How a small binder grips dihydrofolate reductase, one substitution at a time

The surface this binder covers is a mixed one: positively charged lysines and an arginine, with greasy side chains set between them. It belongs to a bacterial dihydrofolate reductase, the enzyme that reduces dihydrofolate to tetrahydrofolate. Every structure and every binding outcome below is computed; nothing here has been measured.

Target, dihydrofolate reductase: MIISLVAAMAANRVIGKDNQMPWHLPADLKHFKAVTLGKPVVMGRKTFDSIGRVLPGRRNLVISRTPPIDSRGAEWVTSLAQALELLQGHDEVMIIGGGEIYRQALPLAQRLYLTDIELTTEGDAFFPDYHAVADWQLVQQSEHPADAQNPYHCYFRTWQRQG
Binder, the 90-residue starting design: MSLSMEEVAEIFRNVDLSNLTPAEREVLRRAASGEGSSPEFAQKFNAVLYKAALVDDRADDLIENPSYREIIQNPEAREALKRALEALDQ

Predicted structure:
């Protein structure tokens, strides 16, 4: 089972502020959907609450110590370890945030799908320094130039763990 | 590819807006009534549509195509949005 992290980040690995992404980029959303479609997604409660409902076409697992009465269609687990245990048998599992969940999953991850956004902004949530944790090889890159609907240039990068 | 305003109205008739908070629905309600023309309101409206697109691919075409001004200038699109919001409040 491949454990993959999926994230979009601004400069200095900023992924959010006040439980929200500080950008709205249709090109990144389309890329996120393409990368995760048909694969199970694992996220923290804050990330799920900011989305508001399950992501369609994907098995949604949400990590929370206090699962709600209303599941809102998601599967609730109490830890990353429990999520990964339930997902044994899948070819690839997609970790989609937030910052604490990325930090826990990064030591286990074999693949990163990262969107690097040409934006400098303030944030209070960060993607971990993945180059400090392991050696990563860039195996695929594409880009979407800034345009009328996408105010910032995006690089879509796939990284593979070397060791 | 550009959408016609008839296509925009059809999207609003079918889009799932249930992931929006009451505050976000209010932004859409103001747009549906023809209120708000400031750049700040346009940003809020676009952000709300982006959130809808997280859970409903039918909203993808909205966020990739017309400005909110084109959407809110069309009475059929506004009426479709109003009805979608009313269905959520029930």
């Amino acid at each position: 089972m491949i454990i993959s992290l999926v994230a979009a980040m601004a400069a200095n690995r900023v992924i959010g502020k006040d439980n929200q992404m500080p950008w709205h980029l249709p090109a990144d959303l389309k890329h996120f959907k393409a990368v995760t479609l048909g694969k199970p997604v694992v996220m923290g409660r804050k990330t799920f609450d900011s989305i508001g409902r399950v992501l369609p076409g994907r098995r949604n697992l949400v990590i929370s110590r206090t699962p709600p009465i209303d599941s809102r269609g998601a599967e609730w687990v109490t830890s990353l370890a429990q999520a990964l245990e339930l997902l044994q048998g899948h070819d690839e599992v997609m970790i989609i945030g937030g910052g604490e969940i990325y930090r826990q999953a990064l030591p286990l991850a074999q693949r990163l799908y990262l969107t690097d956004i040409e934006l400098t902004t303030e944030g209070d949530a960060f993607f971990p320094d993945y180059h400090a944790v392991a050696d990563w090889q860039l195996v695929q890159q594409s880009e979407h130039p800034a345009d009328a609907q996408n105010p910032y240039h995006c690089y879509f990068r796939t990284w593979q763990r070397q060791g | 590819m550009s959408l016609s305003m008839e296509e925009v109205a059809e999207i609003f008739r079918n889009v799932d807006l249930s992931n929006l908070t009451p505050a976000e629905r209010e932004v859409l309600r103001r747009a549906a009534s023809g209120e708000g023309s400031s750049p700040e309101f346009a940003q809020k409206f676009n952000a709300v549509l982006y959130k809808a697109a997280l859970v409903d691919d039918r909203a993808d075409d909205l966020i990739e195509n017309p400005s909110y001004r084109e959407i809110i200038q069309n009475p059929e699109a506004r009426e479709a949005l109003k009805r979608a919001l009313e269905a959520l409040d029930q």

On the target, P26, L29, K30 and K33 lie in one helix and I51 in another, while H24, G52 and R53 sit in loops. The binder meets them with a loop and two helices. In the loop, D16 forms a salt bridge with target R53, and N19 hydrogen-bonds to the backbone of target I51. In the third helix, Y50 lies against target H24, L25, P26 and L29, L54 against I51, and V55 against R53. In the fourth, D57 and D60 both pair with target K33, E64 pairs with K30, and I63 rests on P26. Each mutant below changes the binder only, and is compared with the parent sequence, the best design so far.

Tighter or looser binding after A47V/K51R/D56S? Looser, by a wide margin, in the prediction, so the parent sequence stays. In the parent, A47 lightly meets target H24, K51 skims S50 and I51, and D56 grazes K33. The mutant is no longer placed with confidence, so its new contacts cannot be read. D56S removes a negative charge near a lysine, which may contribute, but the three substitutions cannot be separated.

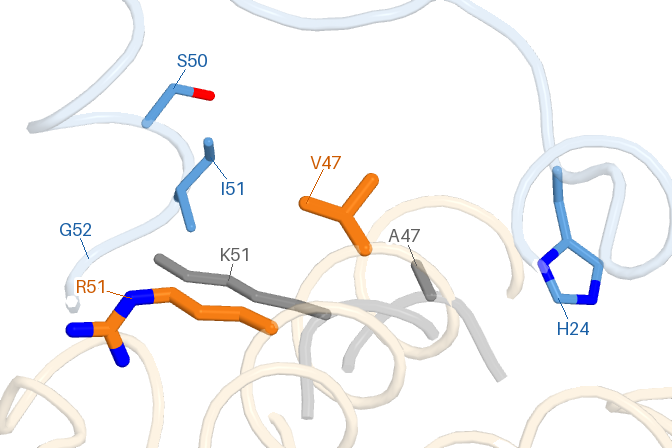
Close-up of K51R and A47V, with the old side chains in gray, the new ones in orange and target residues H24, S50, I51 and G52 in blue. Throughout, dashed lines are the polar contacts of just the one model drawn; the discussion ignores those that don't recur across predictions.

Does the D16Q/K51A/E64K variant hold on to the target more tightly? Seemingly not; its predicted grip loosens greatly, and the parent sequence is kept. D16 and E64 are the acids that pair with target R53 and K30. Glutamine has no charge to offer the arginine, and lysine at 64 would set positive against positive. That probably explains much of the loss, though K51A changes too and the model finds no reliable pose.

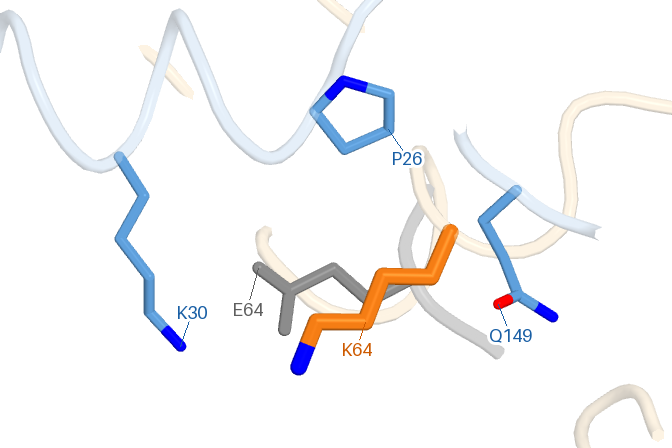
Close-up of E64K, with target residues P26, K30 and Q149.

Does K51E compromise recognition of the target? Yes, predicted recognition is badly compromised, and the parent sequence stands. This substitution is alone, so the effect is its own. K51, in the third helix, only skims target S50 and I51, and glutamate reverses its charge. So light a contact does not explain so large a fall, and the mutant's own pose is too uncertain to help.

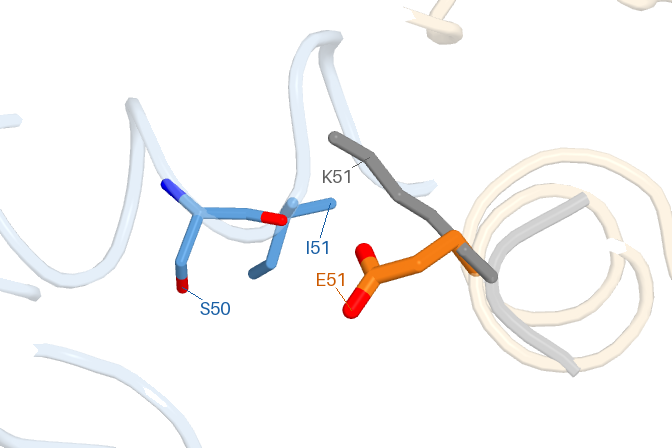
Close-up of K51E, the variant laid onto the earlier design's pose, with target residues S50 and I51.

Which direction does binding move with A53T/L54Q/D56M? Downward, and far, by the model's reckoning; the parent sequence remains. A53 gives a backbone hydrogen bond to target K33, L54 rests on I51, and D56 lies near K33. Glutamine is a polar replacement for a greasy side chain that faces isoleucine, a plausible cost. Still, the three arrive together, and the predicted complex is too unsure to show which matters.

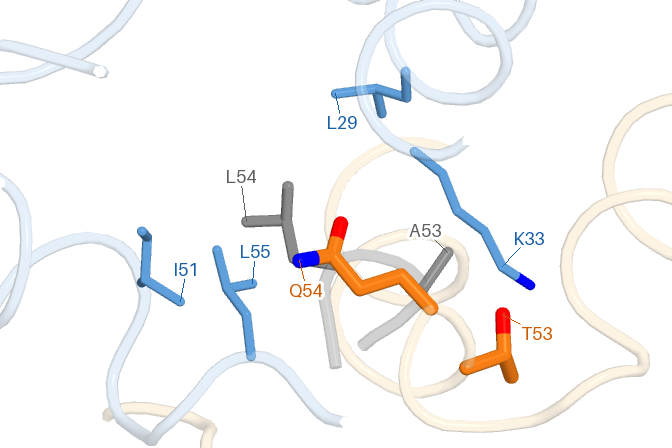
Close-up of L54Q and A53T, with target residues L29, K33, I51 and L55.

Does N19Q/K51E/D57V favour binding or disfavour it? Disfavours it strongly, according to the prediction, and nothing is carried forward. K51E alone already does comparable harm, so it may be enough here. The others also touch working positions: N19 bonds to the backbone of target I51 and lies on G52 and R53, while D57 pairs with K33. Valine cannot replace that charge, but the separate costs stay unknown.

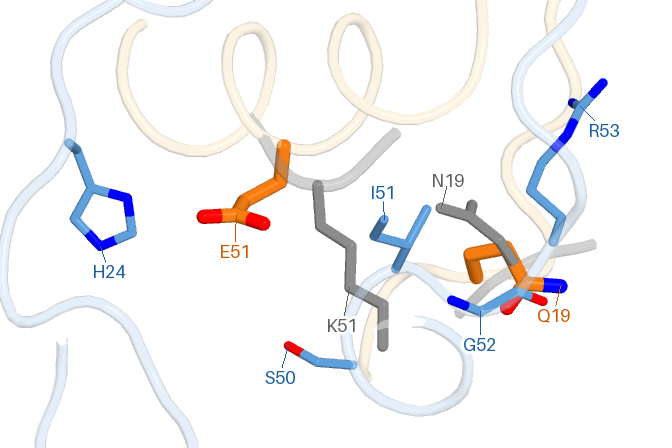
Close-up of N19Q and K51E, with target residues H24, S50, I51, G52 and R53.

Does the D56E variant lose affinity for the target? Yes, some affinity is lost in the prediction, a plain drop rather than a collapse, and the parent sequence holds. D56 sits in the loop between the third and fourth helices, just within reach of target K33. Glutamate keeps the negative charge and adds length, so charge alone seems not to be what this position needs. The extra length may fit poorly, but no trustworthy pose confirms it.

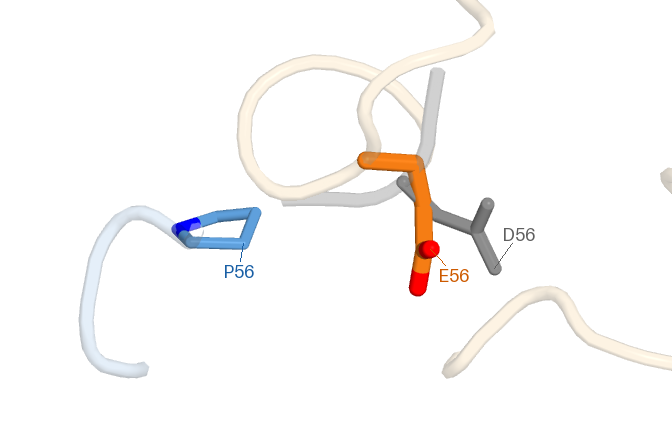
Close-up of D56E, with target residue P56.

Tighter or looser binding after A47N/D57G/E64L? Much looser, as modelled, so the parent sequence goes on unchanged. Two acids disappear at once: D57, which pairs with target K33, and E64, which pairs with K30. Neither glycine nor leucine can form a salt bridge, and that is the likeliest reason. A47N, near target H24, may add to it; the mutant has no dependable pose to tell.

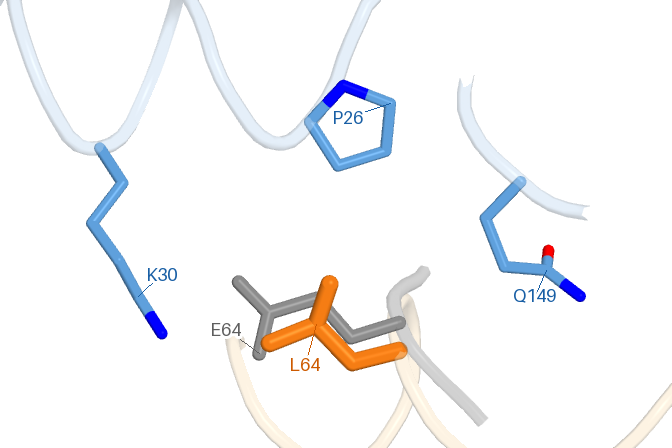
Close-up of E64L, the variant laid onto the earlier design's pose, with target residues P26, K30 and Q149.

Does the D60L variant hold on to the target more tightly? Seemingly yes, by a plain margin in the prediction, and L60 joins the parent sequence. D60 gives up its salt bridge with target K33, but D57 still holds that lysine. In return L60 lies against target P26, L29 and K30. Greasy contact here appears to be worth more than a second acid on one lysine, even though hydrogen bonds from Y50 to the backbone of L25 and from the backbone of A53 to K33 disappear.

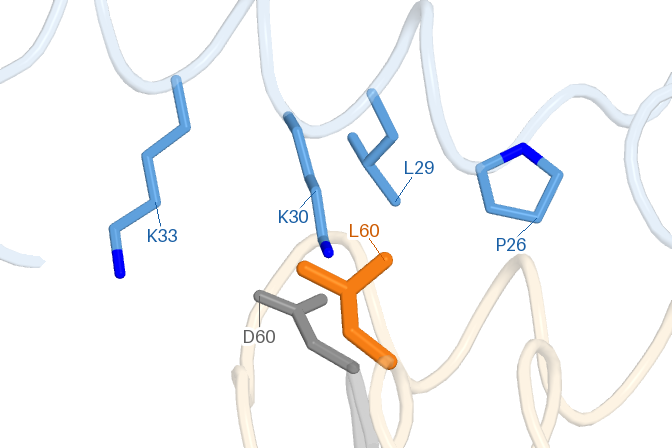
Close-up of D60L, with target residues P26, L29, K30 and K33.

Does D16G compromise recognition of the target? Yes, predicted recognition is severely compromised, and D16 stays in the parent sequence. Here the loop position is tested alone. D16 forms a salt bridge with target R53; glycine has no side chain with which to form one. Losing that charge pair is the natural explanation, although the mutant's placement is itself in doubt.

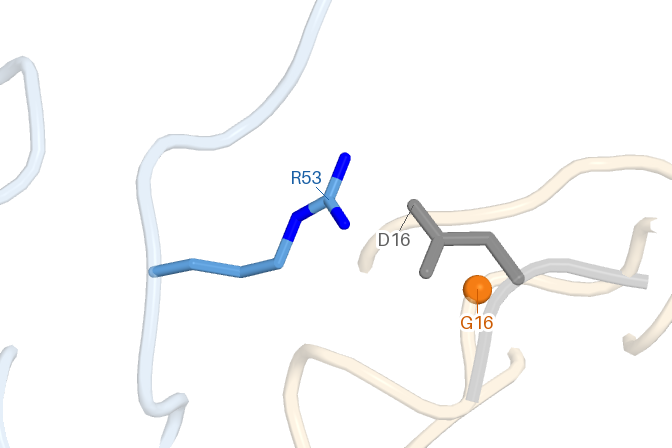
Close-up of D16G, with target residue R53.

Which direction does binding move with L54F/D57N/L60R? Downward, and steeply, in the model, so the parent sequence is retained. L60R puts a positive charge where leucine lies beside target K30, and D57N removes the charge that pairs with K33. Both changes work against a lysine-rich surface. L54F enlarges a side chain resting on target L29 and I51, with an effect that cannot be singled out, as no firm pose emerges.

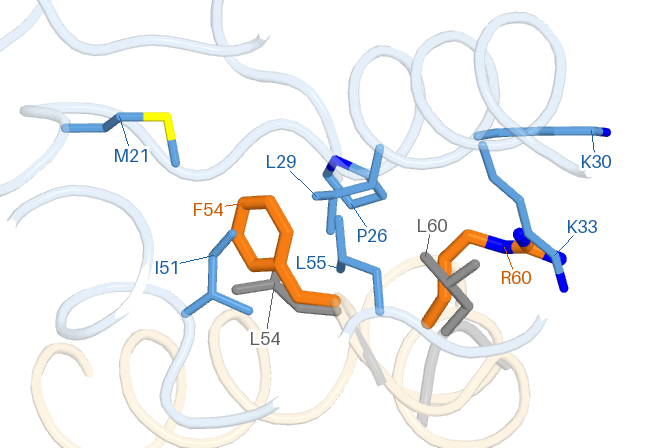
Close-up of L54F and L60R, with target residues M21, P26, L29, K30, K33, I51 and L55.

Does A47L favour binding or disfavour it? Neither, it seems; predicted binding is about the same, and A47 stays. Leucine keeps the alanine's contact with target H24 and reaches W23 as well. N46 also comes to rest on H24, and Y50 regains its hydrogen bond to the backbone of L25. More contacts, then, do not guarantee a stronger prediction.

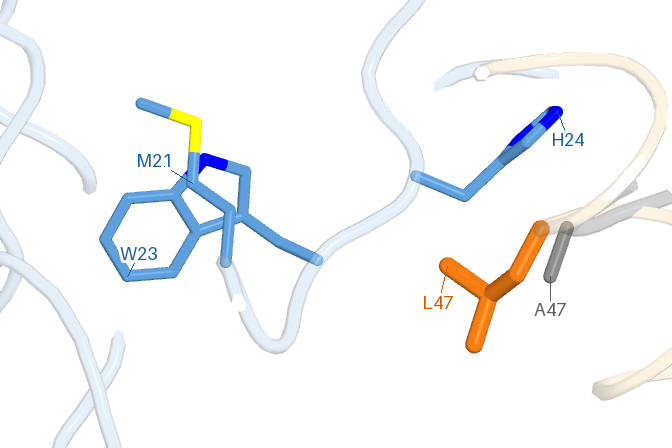
Close-up of A47L, with target residues M21, W23 and H24.

Does the V55K variant lose affinity for the target? Yes, a great deal of affinity is lost in the prediction, and V55 remains. In the parent sequence, this valine of the third helix rests on target P56, a greasy partner. Lysine swaps a compact nonpolar side chain for a long charged one, and target R53, also positive, is close by. That mismatch probably accounts for the fall, though the mutant's pose is not reliable.

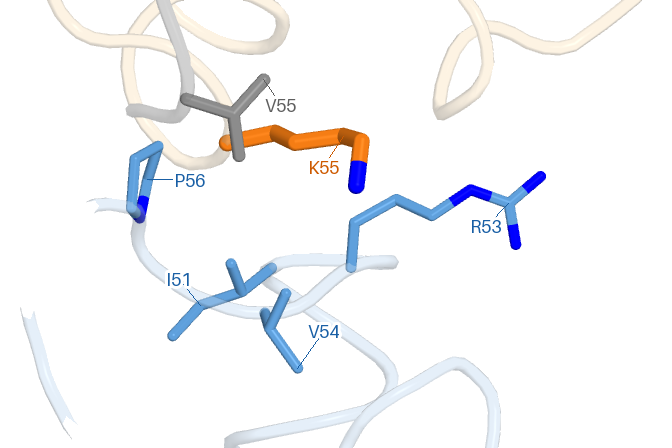
Close-up of V55K, with target residues I51, R53, V54 and P56.

Tighter or looser binding after K51P? Far looser, the model predicts, and K51 stays. The slight contact with target S50 and I51 vanishes, and N19 loses its hydrogen bond to the backbone of I51. Proline is a poor fit inside a helix, so the damage may come more from a disturbed binder than from the missing lysine contact.

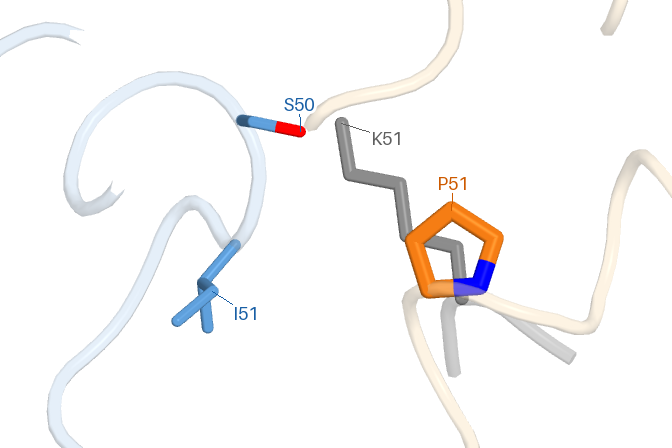
Close-up of K51P, with target residues S50 and I51.

Does the K82R variant hold on to the target more tightly? Seemingly not; its predicted grip stays similar, and the parent sequence is unchanged. Position 82, in the sixth helix, has no lasting contact with the target before or after, and the positive charge is kept. A flat result is what one would expect.

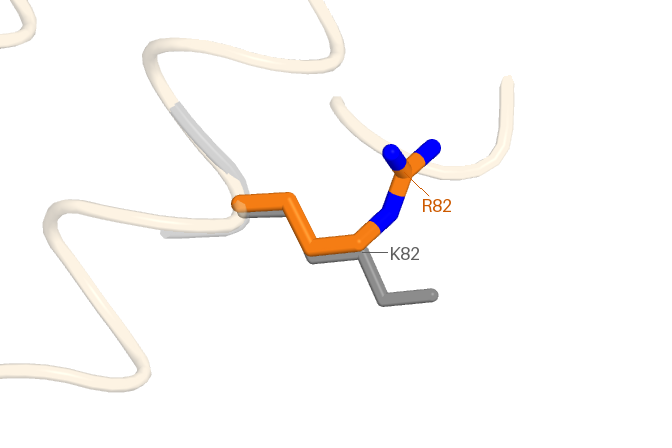
Close-up of K82R, with no target residue close enough to be drawn.

Does I63L/N74D compromise recognition of the target? No, predicted recognition improves greatly, and both substitutions enter the parent sequence. Yet L63 rests on target P26 just as I63 does, and position 74 touches nothing on the target. A53 regains its backbone hydrogen bond to K33, while D57, L60 and E64 each lose some packing. The contacts do not explain so large a gain, nor which substitution earns it.

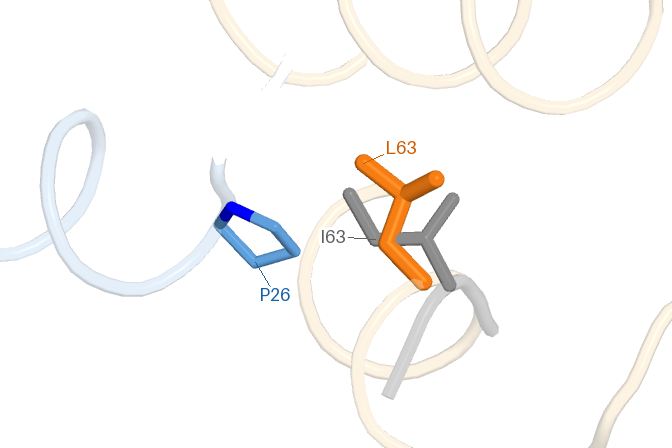
Close-up of I63L, with target residue P26.

Which direction does binding move with A53I/L54I/L63Y? Downward, by a large step in the prediction, and the parent sequence is kept. This time the contacts are visible. I54 keeps target L29 and I51, I53 reaches L29, and Y63 keeps P26 while its backbone bonds to Q149. Against that, A53's backbone hydrogen bond to K33 and E64's salt bridge with K30 are gone. Losing those polar links may outweigh the added bulk, but the three substitutions remain entangled.

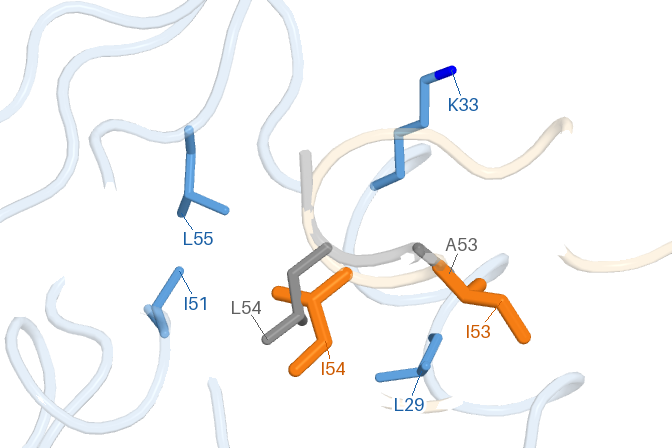
Close-up of L54I and A53I, with target residues L29, K33, I51 and L55.

Does M1G/Y50D/P66V favour binding or disfavour it? Favours it, plainly, in the prediction, and all three are carried forward. Y50 leaves a broad contact with target M21, H24, L25 and L29; D50 keeps H24 and L29 and adds a hydrogen bond to H24. A small acid can suit a polar histidine, which may help. Position 1 touches nothing, and V66 only brushes Q149, but no mutant tests Y50D alone.

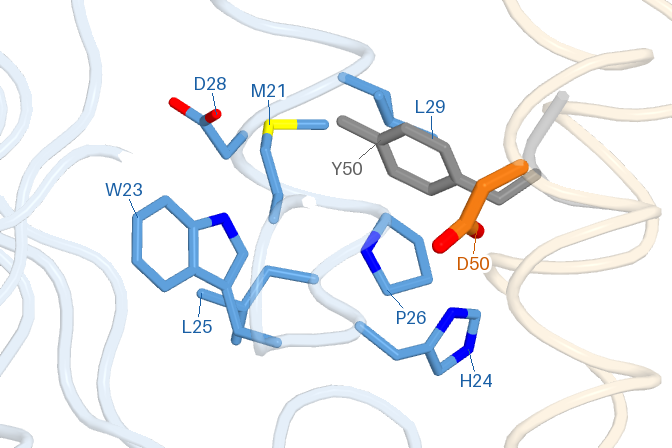
Close-up of Y50D, with target residues M21, W23, H24, L25, P26, D28 and L29.

That last mutant is the best design overall, predicted to bind far better than the start.

Final design: GSLSMEEVAEIFRNVDLSNLTPAEREVLRRAASGEGSSPEFAQKFNAVLDKAALVDDRALDLLENVSYREIIQDPEAREALKRALEALDQ

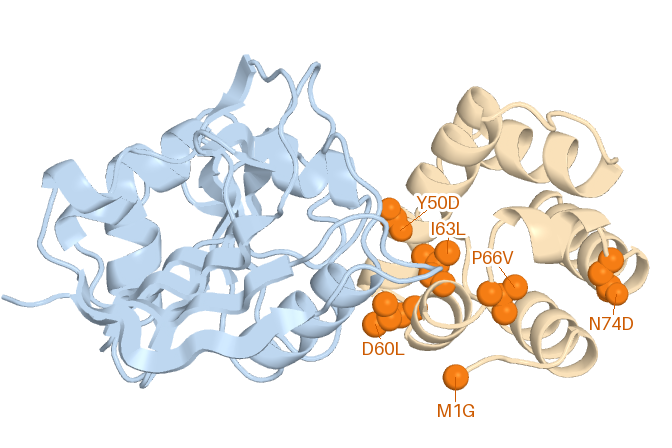
The whole final complex, with the target in pale blue, the binder in pale orange and the side chains that differ from the start as orange spheres.

What does this target want from a binder? The predictions favour acids opposite its positive charges. D16 facing target R53 has the clearest support, since glycine there fails alone. D57 facing K33 and E64 facing K30 look equally worth keeping, but their replacements were tried only in company. Between the acids, the predictions favour greasy side chains: leucine at 60, against L29 and K30, is supported on its own, and V55, beside R53 and P56, should not become lysine. Leucine at 54 and 63 fits the same pattern with less certainty, as does aspartate at 50 beside H24. K51 is best left alone, since glutamate and proline each fail there singly, and D56 does not welcome even glutamate. What to avoid, on these predictions, is positive charge facing the target's lysines and arginine, proline within the contacting helix, and the assumption that more contacts mean tighter binding.